# Shaping a nanobody against Arabidopsis pyridoxal reductase

A surface that mixes oily and polar groups poses a chemical problem: a binder has to cover the former without burying the latter away from hydrogen-bond partners. This site on chloroplastic pyridoxal reductase (PLR1) from Arabidopsis thaliana was such a surface, made mostly of loops and a stretch of helix.

Target sequence: CSNNTSNITTFKPLKLPLFWPWQKVKMGPLSVSPMGFGTWAWGNQLLWGYQTSMDDQLQQAFELALENGINLFDTADSYGTGRLNGQSERLLGKFIKESQGLKGKQNEVVVATKFAAYPWRLTSGQFVNACRASLDRLQIDQLGIGQLHWSTASYAPLQELVLWDGLVQMYEKGLVRAVGVSNYGPQQLVKIHDYLKTRGVPLCSAQVQFSLLSMGKEQLEIKSICDELGIRLISYSPLGLGMLTGKYSSSKLPTGPRSLLFRQILPGLEPLLLALSEIAKKRGKTMPQVAINWCICKGTVPIPGIKSVRHVEDNLGALGWKLTNDEQLQLEYAAKESPKSMIQNIFQTR

Starting nanobody: QVQLVETGGGLVQPGGSLRLSCTASGFTFSNWAMHWVRQAPGKGLEYLSGIYPSGGTTSYADSVKGRFTISRDNAKNTLYLQMNSLQPDDTAVYFCARETFLWGYQDWFDYWGQGTQVTVSS

Modelled complex:
């Protein structure tokens, strides 16, 4: 029996191995793949170089992910540069609708989107309408997960309560199967969990920057709270915007606006990058595969981005194996010895 | 309200020079990384250069490295782009842009100027 990508949907072997190389994880009422994919690059012209000529390759990459059992795809109503606002959702919806592998099974894909806390979203009805607009762009009747993209607690706390009521209404109206939040710190995460619980709405996911570059005290506290409350942590930027890939160095920076950030941070990552390289070589894996596997080993669901078929092929290699405890400790020690790390999103609360 | 206003564009001969300015208001300019981006006729957006809040770290696209210099004057809330050795393919609308702190789930820039036209033609 093959462990190849087609086995989750096709050839049989119905003499199944006692060990499965792939296991789904619980996220509220949902059963999701242990890794998902993010669609931030879909429509992002400046940072990721999106052009419409890439759509066929993106569609092929989406199909490859599906064929290998990935069912979680994360997007947002804000994704897309300028006039392409919402393009990420439109492309995902198109690919789901056109997928031959999903024919009659479109509801098995868990679509997670995020609704921006824009200053003009001031009533719960407006927030529900944002969800309806996302459903329209996606061409689906129900989201897997509807997420508030960030908290307004630090600058508009009254707005935040309205947005929370909007999440409750999305759930009650059946527009989403599950509710989540993004960029919530430890204190605000407990508050929204309790608020939703008293209204009969479980908080199923929390999405924050979490990686070997972003595993400080606050991020670990968020993880601990998620574990205690039954919330699944989704890790965004598991590769640190490419800093953990091994593709770049102080003498070989990325093009585009990331180059400014990389110039500041990358020189301070040598201990971590060496440890990643050593473990990758030892395991016959790539550095991205090790970094993503680490996130999985921590009990989070990472969502690396989809840019090409080749990137999806590589990222799928993060599945089917686990770092040993010693390897995890080696990476964590190297990260702590590195003088630089990623800063948190400014809207992550306490 | 955040505003970014570019000035200094115009018509210049090949080999010439121009200095663009971007005047910022409505935010604490000195706390924010700032960038230049251009769009040639019929083309997509092209990233050119960036500068950290202190001015001590800069970056440049390969296409302009050595010819363009980004700088800032935090006391005047102004971002600059000195453009030398201009060629016809530098013809574009030039925008200044403020780097967002919400990267990872949104575009890298949250506010843009209206742009200033630079035309390099004999």
């Amino acid at each position: 029996c093959s462990n190849n990508t087609s086995n989750i949907t096709t050839f049989k072997p119905l003499k199944l191995p006692l060990f499965w190389p792939w296991q789904k994880v619980k996220m509220g009422p949902l059963s999701v793949s242990p890794m998902g994919f993010g669609t931030w690059a879909w429509g992002n012209q400046l940072l990721w170089g999106y052009q419409t000529s890439m759509d066929d390759q993106l569609q092929q990459a989406f199909e490859l992910a599906l064929e290998n059992g990935i069912n979680l795809f994360d997007t947002a109503d804000s994704y897309g540069t300028g006039r392409l606002n919402g393009q990420s959702e439109r492309l995902l919806g198109k690919f789901i609708k056109e997928s031959q592998g999903l024919k009659g099974k479109q509801n098995e894909v868990v679509v997670a989107t995020k609704f921006a806390a824009y200053p003009w979203r001031l009533t719960s009805g407006q927030f529900v309408n944002a969800c309806r607009a996302s459903l329209d762009r996606l061409q689906i009747d129900q989201l897997g997960i509807g997420q508030l993209h960030w908290s307004t607690a630090s600058y508009a706390p009254l707005q935040e309560l309205v947005l929370w009521d909007g999440l409750v209404q999305m759930y009650e109206k059946g527009l989403v199967r599950a509710v989540g939040v993004s960029n919530y710190g430890p204190q605000q995460l407990v508050k929204i969990h309790d608020y939703l619980k008293t209204r009969g709405v479980p908080l199923c996911s929390a999405q924050v920057q979490f990686s070997l570059l972003s595993m400080g005290k606050e991020q670990l506290e968020i993880k601990s709270i998620c574990d205690e409350l039954g919330i699944r942590l989704i890790s965004y930027s598991p590769l640190g915007l490419g800093m953990l890939t091994g593709k770049y160095s102080s003498s070989k920076l990325p093009t585009g606006p990331r180059s400014l950030l990389f110039r500041q941070i990358l020189p301070g990552l040598e201990p971590l990058l060496l440890a990643l390289s050593e473990i990758a070589k030892k395991r016959g894996k790539t550095m991205p595969q090790v970094a993503i596997n680490w996130c999985i080993c921590k009990g989070t669901v990472p969502i690396p981005g989809i840019k090409s078929v080749r990137h999806v092929e590589d990222n799928l290699g993060a599945l089917g194996w686990k770092l040993t405890n010693d390897e995890q400790l080696q990476l964590e020690y190297a990260a702590k010895e590195s003088p630089k790390s990623m800063i948190q999103n400014i809207f992550q609360t306490r | 309200q955040v505003q970014l206003v570019e000035t200094g564009g115009g018509l210049v001969q090949p080999g010439g020079s121009l200095r663009l300015s971007c005047t910022a208001s409505g935010f604490t300019f000195s706390n924010w990384a700032m960038h230049w981006v251009r769009q040639a006729p019929g083309k997509g957006l092209e990233y050119l250069s960036g500068i950290y809040p202190s001015g001590g770290t800069t970056s440049y696209a390969d296409s302009v490295k050595g010819r363009f210099t980004i700088s800032r004057d935090n006391a005047k809330n102004t971002l600059y782009l000195q453009m030398n050795s201009l060629q016809p393919d530098d013809t574009a609308v030039y925008f200044c842009a403020r780097e967002t702190f919400l990267w990872g789930y949104q575009d890298w820039f949250d506010y843009w100027g209206q742009g200033t036209q630079v035309t390099v033609s004999s």

All structures and effects on binding were computed predictions, not measurements. Residues are numbered sequentially along each chain, not by an antibody scheme. Each variant was built on the best design so far, called the parent sequence.

## 1. Y52H/Y105Q

The binder's Tyr52, in CDR2, rested against target Gln264. Its Tyr105, in CDR3, touched target His149 and made a backbone hydrogen bond to Ser78. Once Y52H/Y105Q was introduced, predicted binding became far weaker. The nanobody could not be placed reliably, and neither change could be blamed individually.

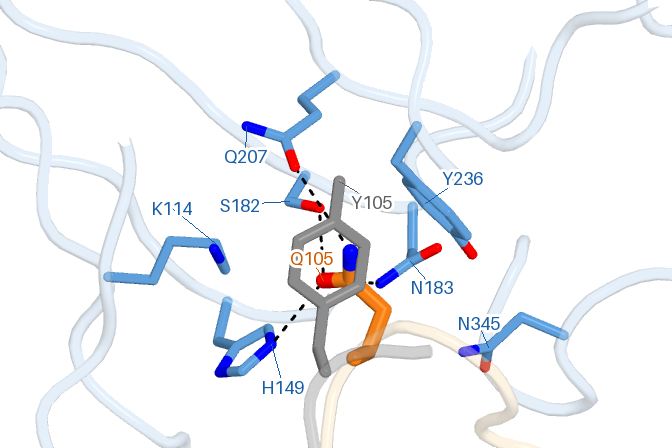
Y105Q, with the old side chain gray, the new one orange and target residues, including Lys114, His149 and Tyr236, blue. Throughout, dashed lines are the polar contacts of just the one model drawn; the text goes by what most predictions agree on, which may be fewer bonds.

## 2. F101H/Y105V

This variant replaced Tyr105 again, along with CDR3's Phe101, which lay against target Ile346. The pair neither helped nor hurt modelled binding and was set aside. His101 kept the Ile346 contact, while Val105 met target His149 and Trp150 and made backbone hydrogen bonds to Ser78 and His149. A ring at 105 therefore seemed dispensable, at least in this pairing.

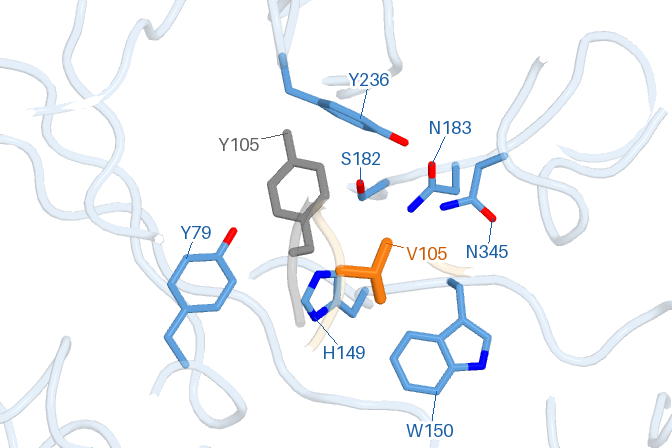
Y105V among target residues including Tyr79, His149 and Trp150.

## 3. F101N/F109I

Here Phe101, the partner of target Ile346, changed alongside CDR3's Phe109, which touched target Leu46 and Pro257. No effect on affinity was expected, and the parent sequence stayed. Asn101 added a backbone-to-backbone hydrogen bond with Ile346, whereas Ile109 reached only Leu46. Gain and loss may have cancelled.

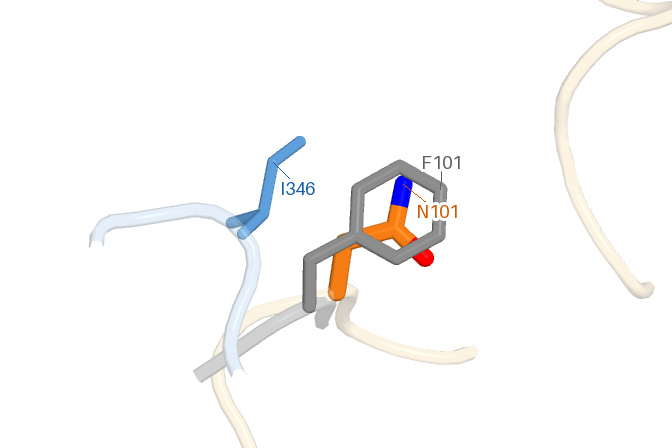
F101N beside target Ile346.

## 4. F101Y/L102S

The binder's neighbouring Phe101 and Leu102 contacted target Ile346 and Phe347, respectively. The F101Y/L102S variant was predicted to bind more strongly and became the parent sequence.

Both contacts survived, and Tyr101 formed a backbone-to-backbone hydrogen bond with Ile346. Binder Trp103 gained a contact with target Trp40 and a backbone hydrogen bond to Asn345. The loop may have settled more snugly, but both bonds had appeared in variant 3 without benefit, and neither change could take sole credit.

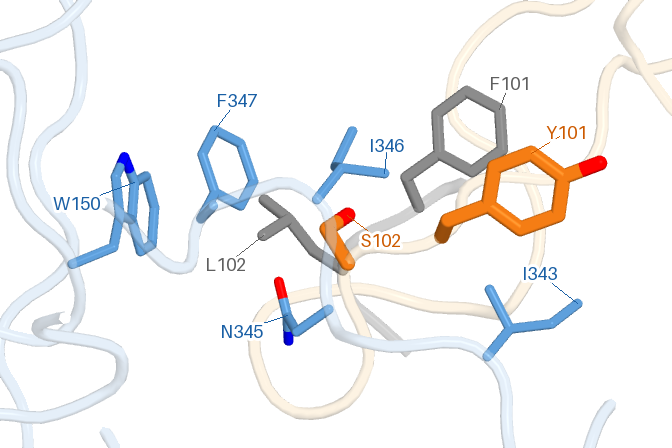
F101Y/L102S with target residues including Asn345, Ile346 and Phe347.

## 5. I51L/S102L

CDR2's Ile51 only grazed target Leu260, while binder Ser102 sat against target Phe347. Carrying I51L/S102L, the nanobody was predicted to be a far weaker binder. No dependable bound arrangement emerged to show why, and the pair was dropped.

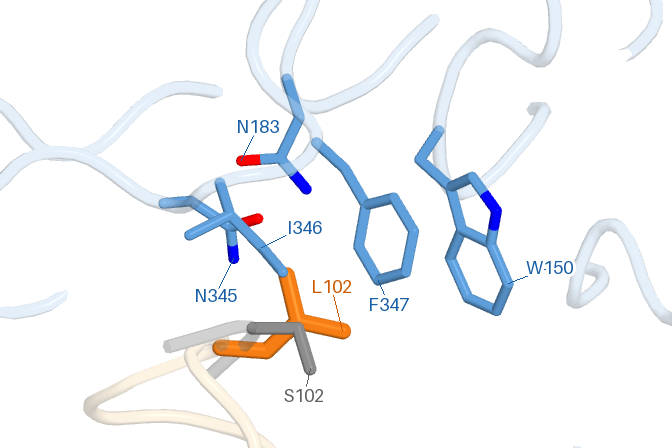
S102L with target residues including Trp150, Ile346 and Phe347.

## 6. I51L

Next, binder Ile51, with its marginal contact to target Leu260, changed alone. With I51L in place, computed binding became far weaker, again with no reliable placement. This change was thus enough for a large loss, leaving the effect of S102L unresolved. Interface contacts did not explain it; perhaps isoleucine's branching near the backbone supported the shape of CDR2.

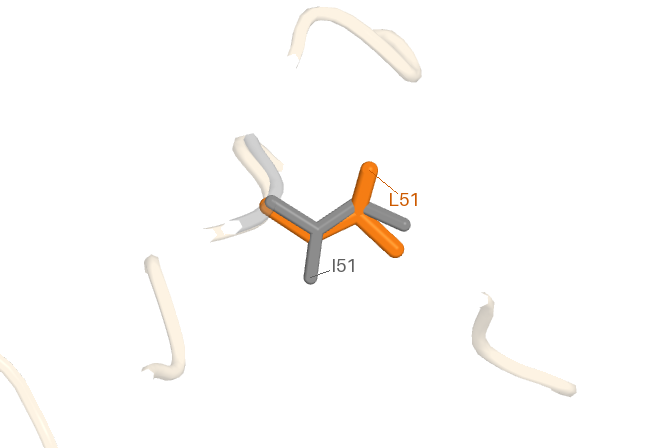
I51L, with the old binder overlaid on the new pose and no target residue near enough to draw.

## 7. Y52W

In the parent sequence, binder Tyr52 leaned on Leu260 and Gln264 of the target helix. Y52W greatly helped predicted binding and was carried forward.

Trp52 kept both partners and also reached target Leu261 and Ile343, so its larger ring probably covered more hydrophobic surface. Hydrogen bonds shifted in CDR3 too: Gln106 gained bonds to target Gly80 and Asn85, and the backbone of Tyr105 switched from target Ser78 to Trp40.

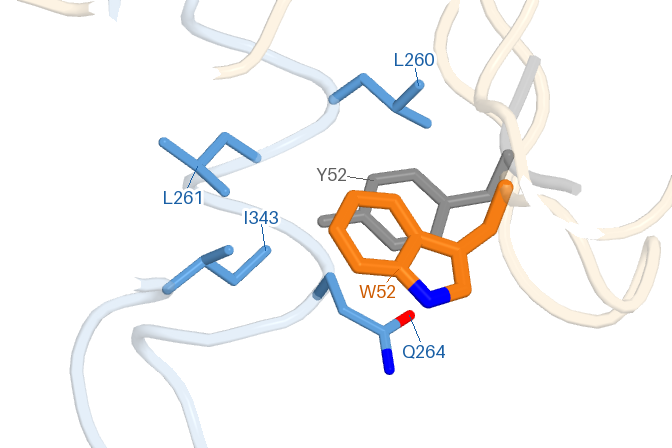
Y52W with target Leu260, Leu261, Gln264 and Ile343.

## 8. W52S

Serine then replaced binder Trp52, which had spanned target Leu260, Leu261, Gln264 and Ile343. The expected effect on affinity was strongly detrimental. The nanobody adopted a different pose, with Ser52 against target Trp22, suggesting that a small polar side chain could not anchor CDR2 at the helix.

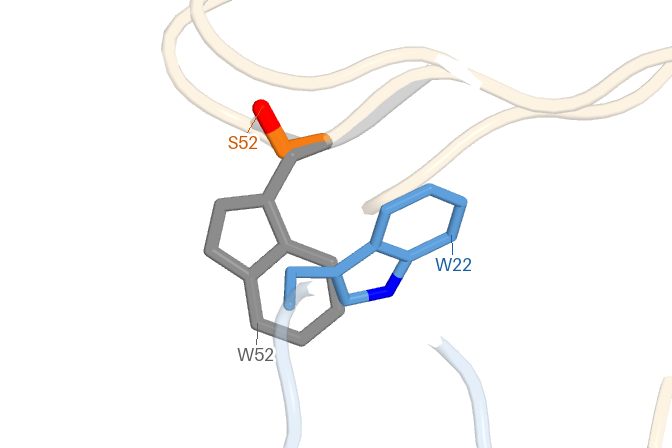
W52S near target Trp22, with the old binder overlaid on the new pose.

## 9. W52T

The same binder tryptophan, bridging the target helix and Ile343, became threonine. This variant was modelled to bind far less strongly, so Trp52 stayed. Thr52 touched target Leu260 and Gln264 but missed Leu261 and Ile343, and binder Thr57 lost its hydrogen bond to Gln264. Reach and hydrophobic area appeared to matter here.

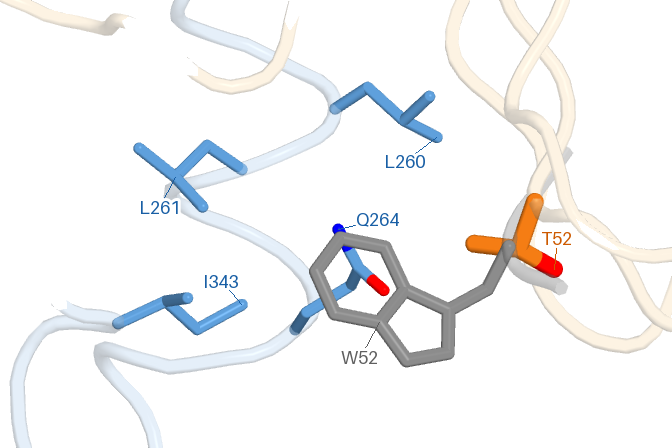
W52T with target Leu260, Leu261, Gln264 and Ile343.

## 10. Y105F

Binder Tyr105 now lay among target Ser78, Tyr118, Trp150 and Phe347, its backbone hydrogen-bonded to Trp40. Carrying Y105F, the nanobody was predicted to be a slightly stronger binder, and it became the parent sequence.

Phe105 kept only Tyr118 and Trp150, while binder Asp107 regained a contact with target Thr81. The contacts did not readily explain the gain, though removing a hydroxyl may have eased burial among aromatic rings.

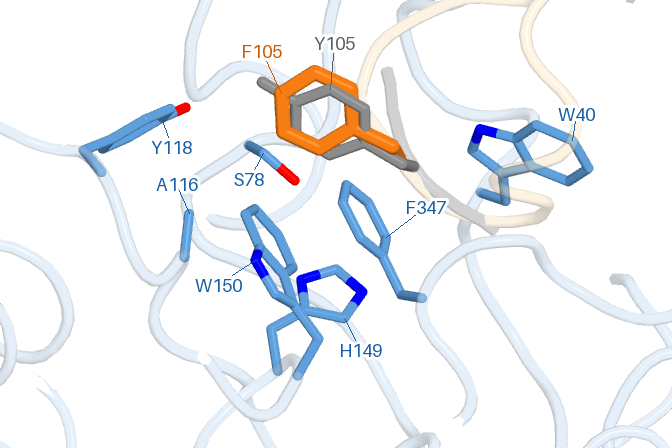
Y105F among target residues including Tyr118, Trp150 and Phe347.

## 11. W103E

CDR3's Trp103 nestled against target Leu241, Leu261 and Asn345, with a backbone hydrogen bond to the last. Once W103E was introduced, predicted binding became far weaker, and the change was discarded. Glu103 kept that bond, touched target Trp40 and Tyr79 and hydrogen-bonded to His149, but left both leucines. New polar contacts probably could not repay the lost hydrophobic packing and the cost of burying a charge.

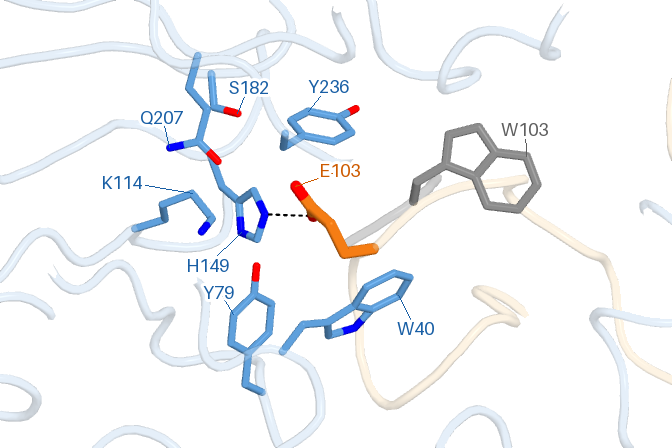
W103E with target residues including Trp40, Tyr79 and His149.

## 12. F109L

Binder Phe109 still bridged target Leu46 and Pro257. F109L hurt computed binding and was not kept. Leu109 touched only Leu46, and binder Trp103 lost target Leu261. Shorter reach may have contributed, although isoleucine had also lost Pro257 without a net penalty when paired with F101N in an earlier parent sequence.

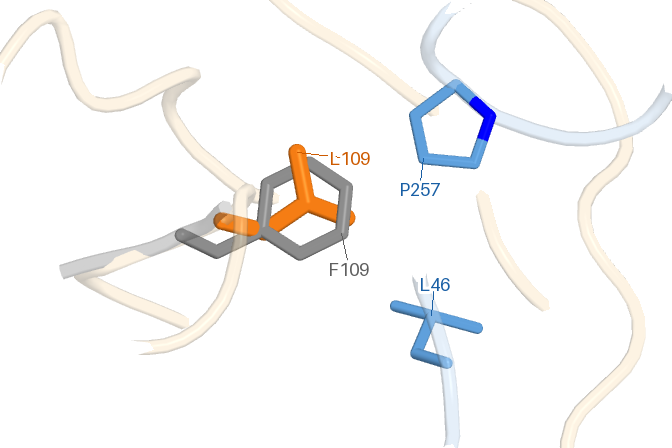
F109L beside target Leu46 and Pro257.

## 13. Q106R

CDR3's Gln106 touched target Ser78 and hydrogen-bonded to Asn85. Q106R had essentially no expected effect on affinity, so glutamine remained. Arg106 instead bonded to target Tyr118 and, through its backbone, to Asn44, apparently an even trade.

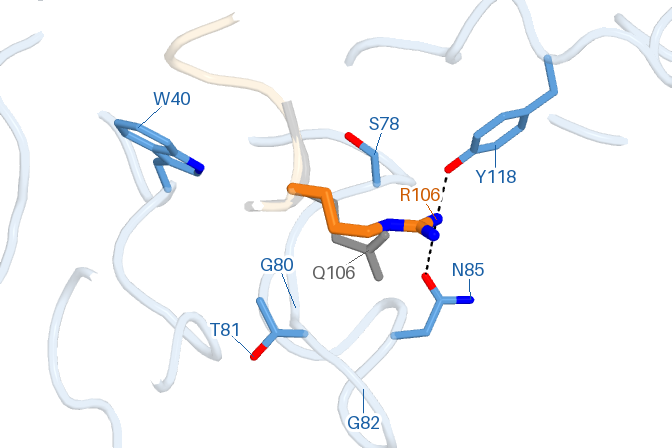
Q106R with target residues including Ser78, Asn85 and Tyr118.

## 14. Q106K

Lysine also took the place of binder Gln106 beside target Ser78 and Asn85. The variant was predicted to bind about as strongly as the parent sequence, which was retained. Lys106 preserved both contacts and added a backbone hydrogen bond to target Asn44, while a few contacts elsewhere lapsed. The position seemed tolerant of long polar side chains.

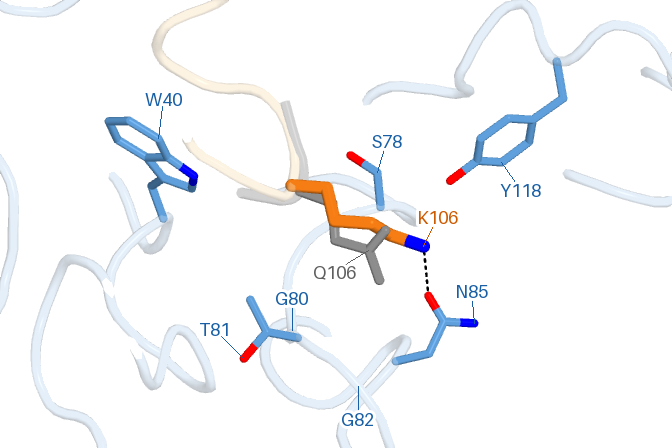
Q106K with target residues including Ser78, Thr81 and Asn85.

## What this target wants from a binder

The best design was variant 10, which carried Y52W/F101Y/L102S/Y105F relative to the start. It had a confidently modelled interface and far better predicted binding than the starting nanobody.

Final sequence: QVQLVETGGGLVQPGGSLRLSCTASGFTFSNWAMHWVRQAPGKGLEYLSGIWPSGGTTSYADSVKGRFTISRDNAKNTLYLQMNSLQPDDTAVYFCARETYSWGFQDWFDYWGQGTQVTVSS

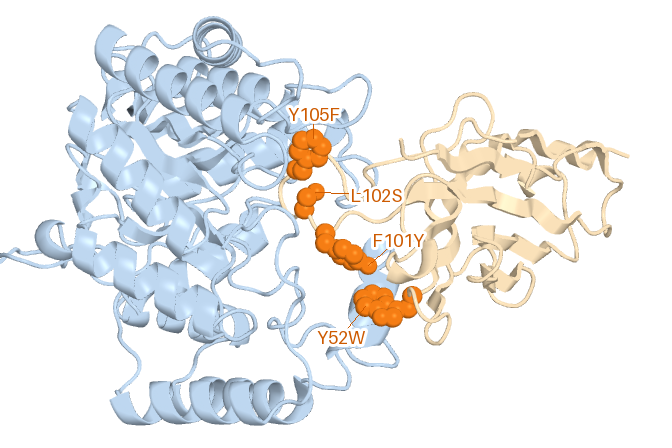
The final complex, with the target pale blue, the binder pale orange and side chains that differ from the start as orange spheres.

Above all, the predictions favored tryptophan at binder positions 52 and 103, together covering target Leu241, Leu260, Leu261 and Ile343. They also favored binder Tyr101 and Ser102 as a pair along the target loop bearing Ile346 and Phe347. Phenylalanine was preferred over leucine at binder position 109 and, slightly, over tyrosine at 105, while 106 accepted glutamine, arginine or lysine.

The predictions argued against small polar residues at binder position 52, glutamate at 103 and the Y52H/Y105Q pair. They also favored keeping isoleucine over leucine at 51, even though that residue hardly met the target.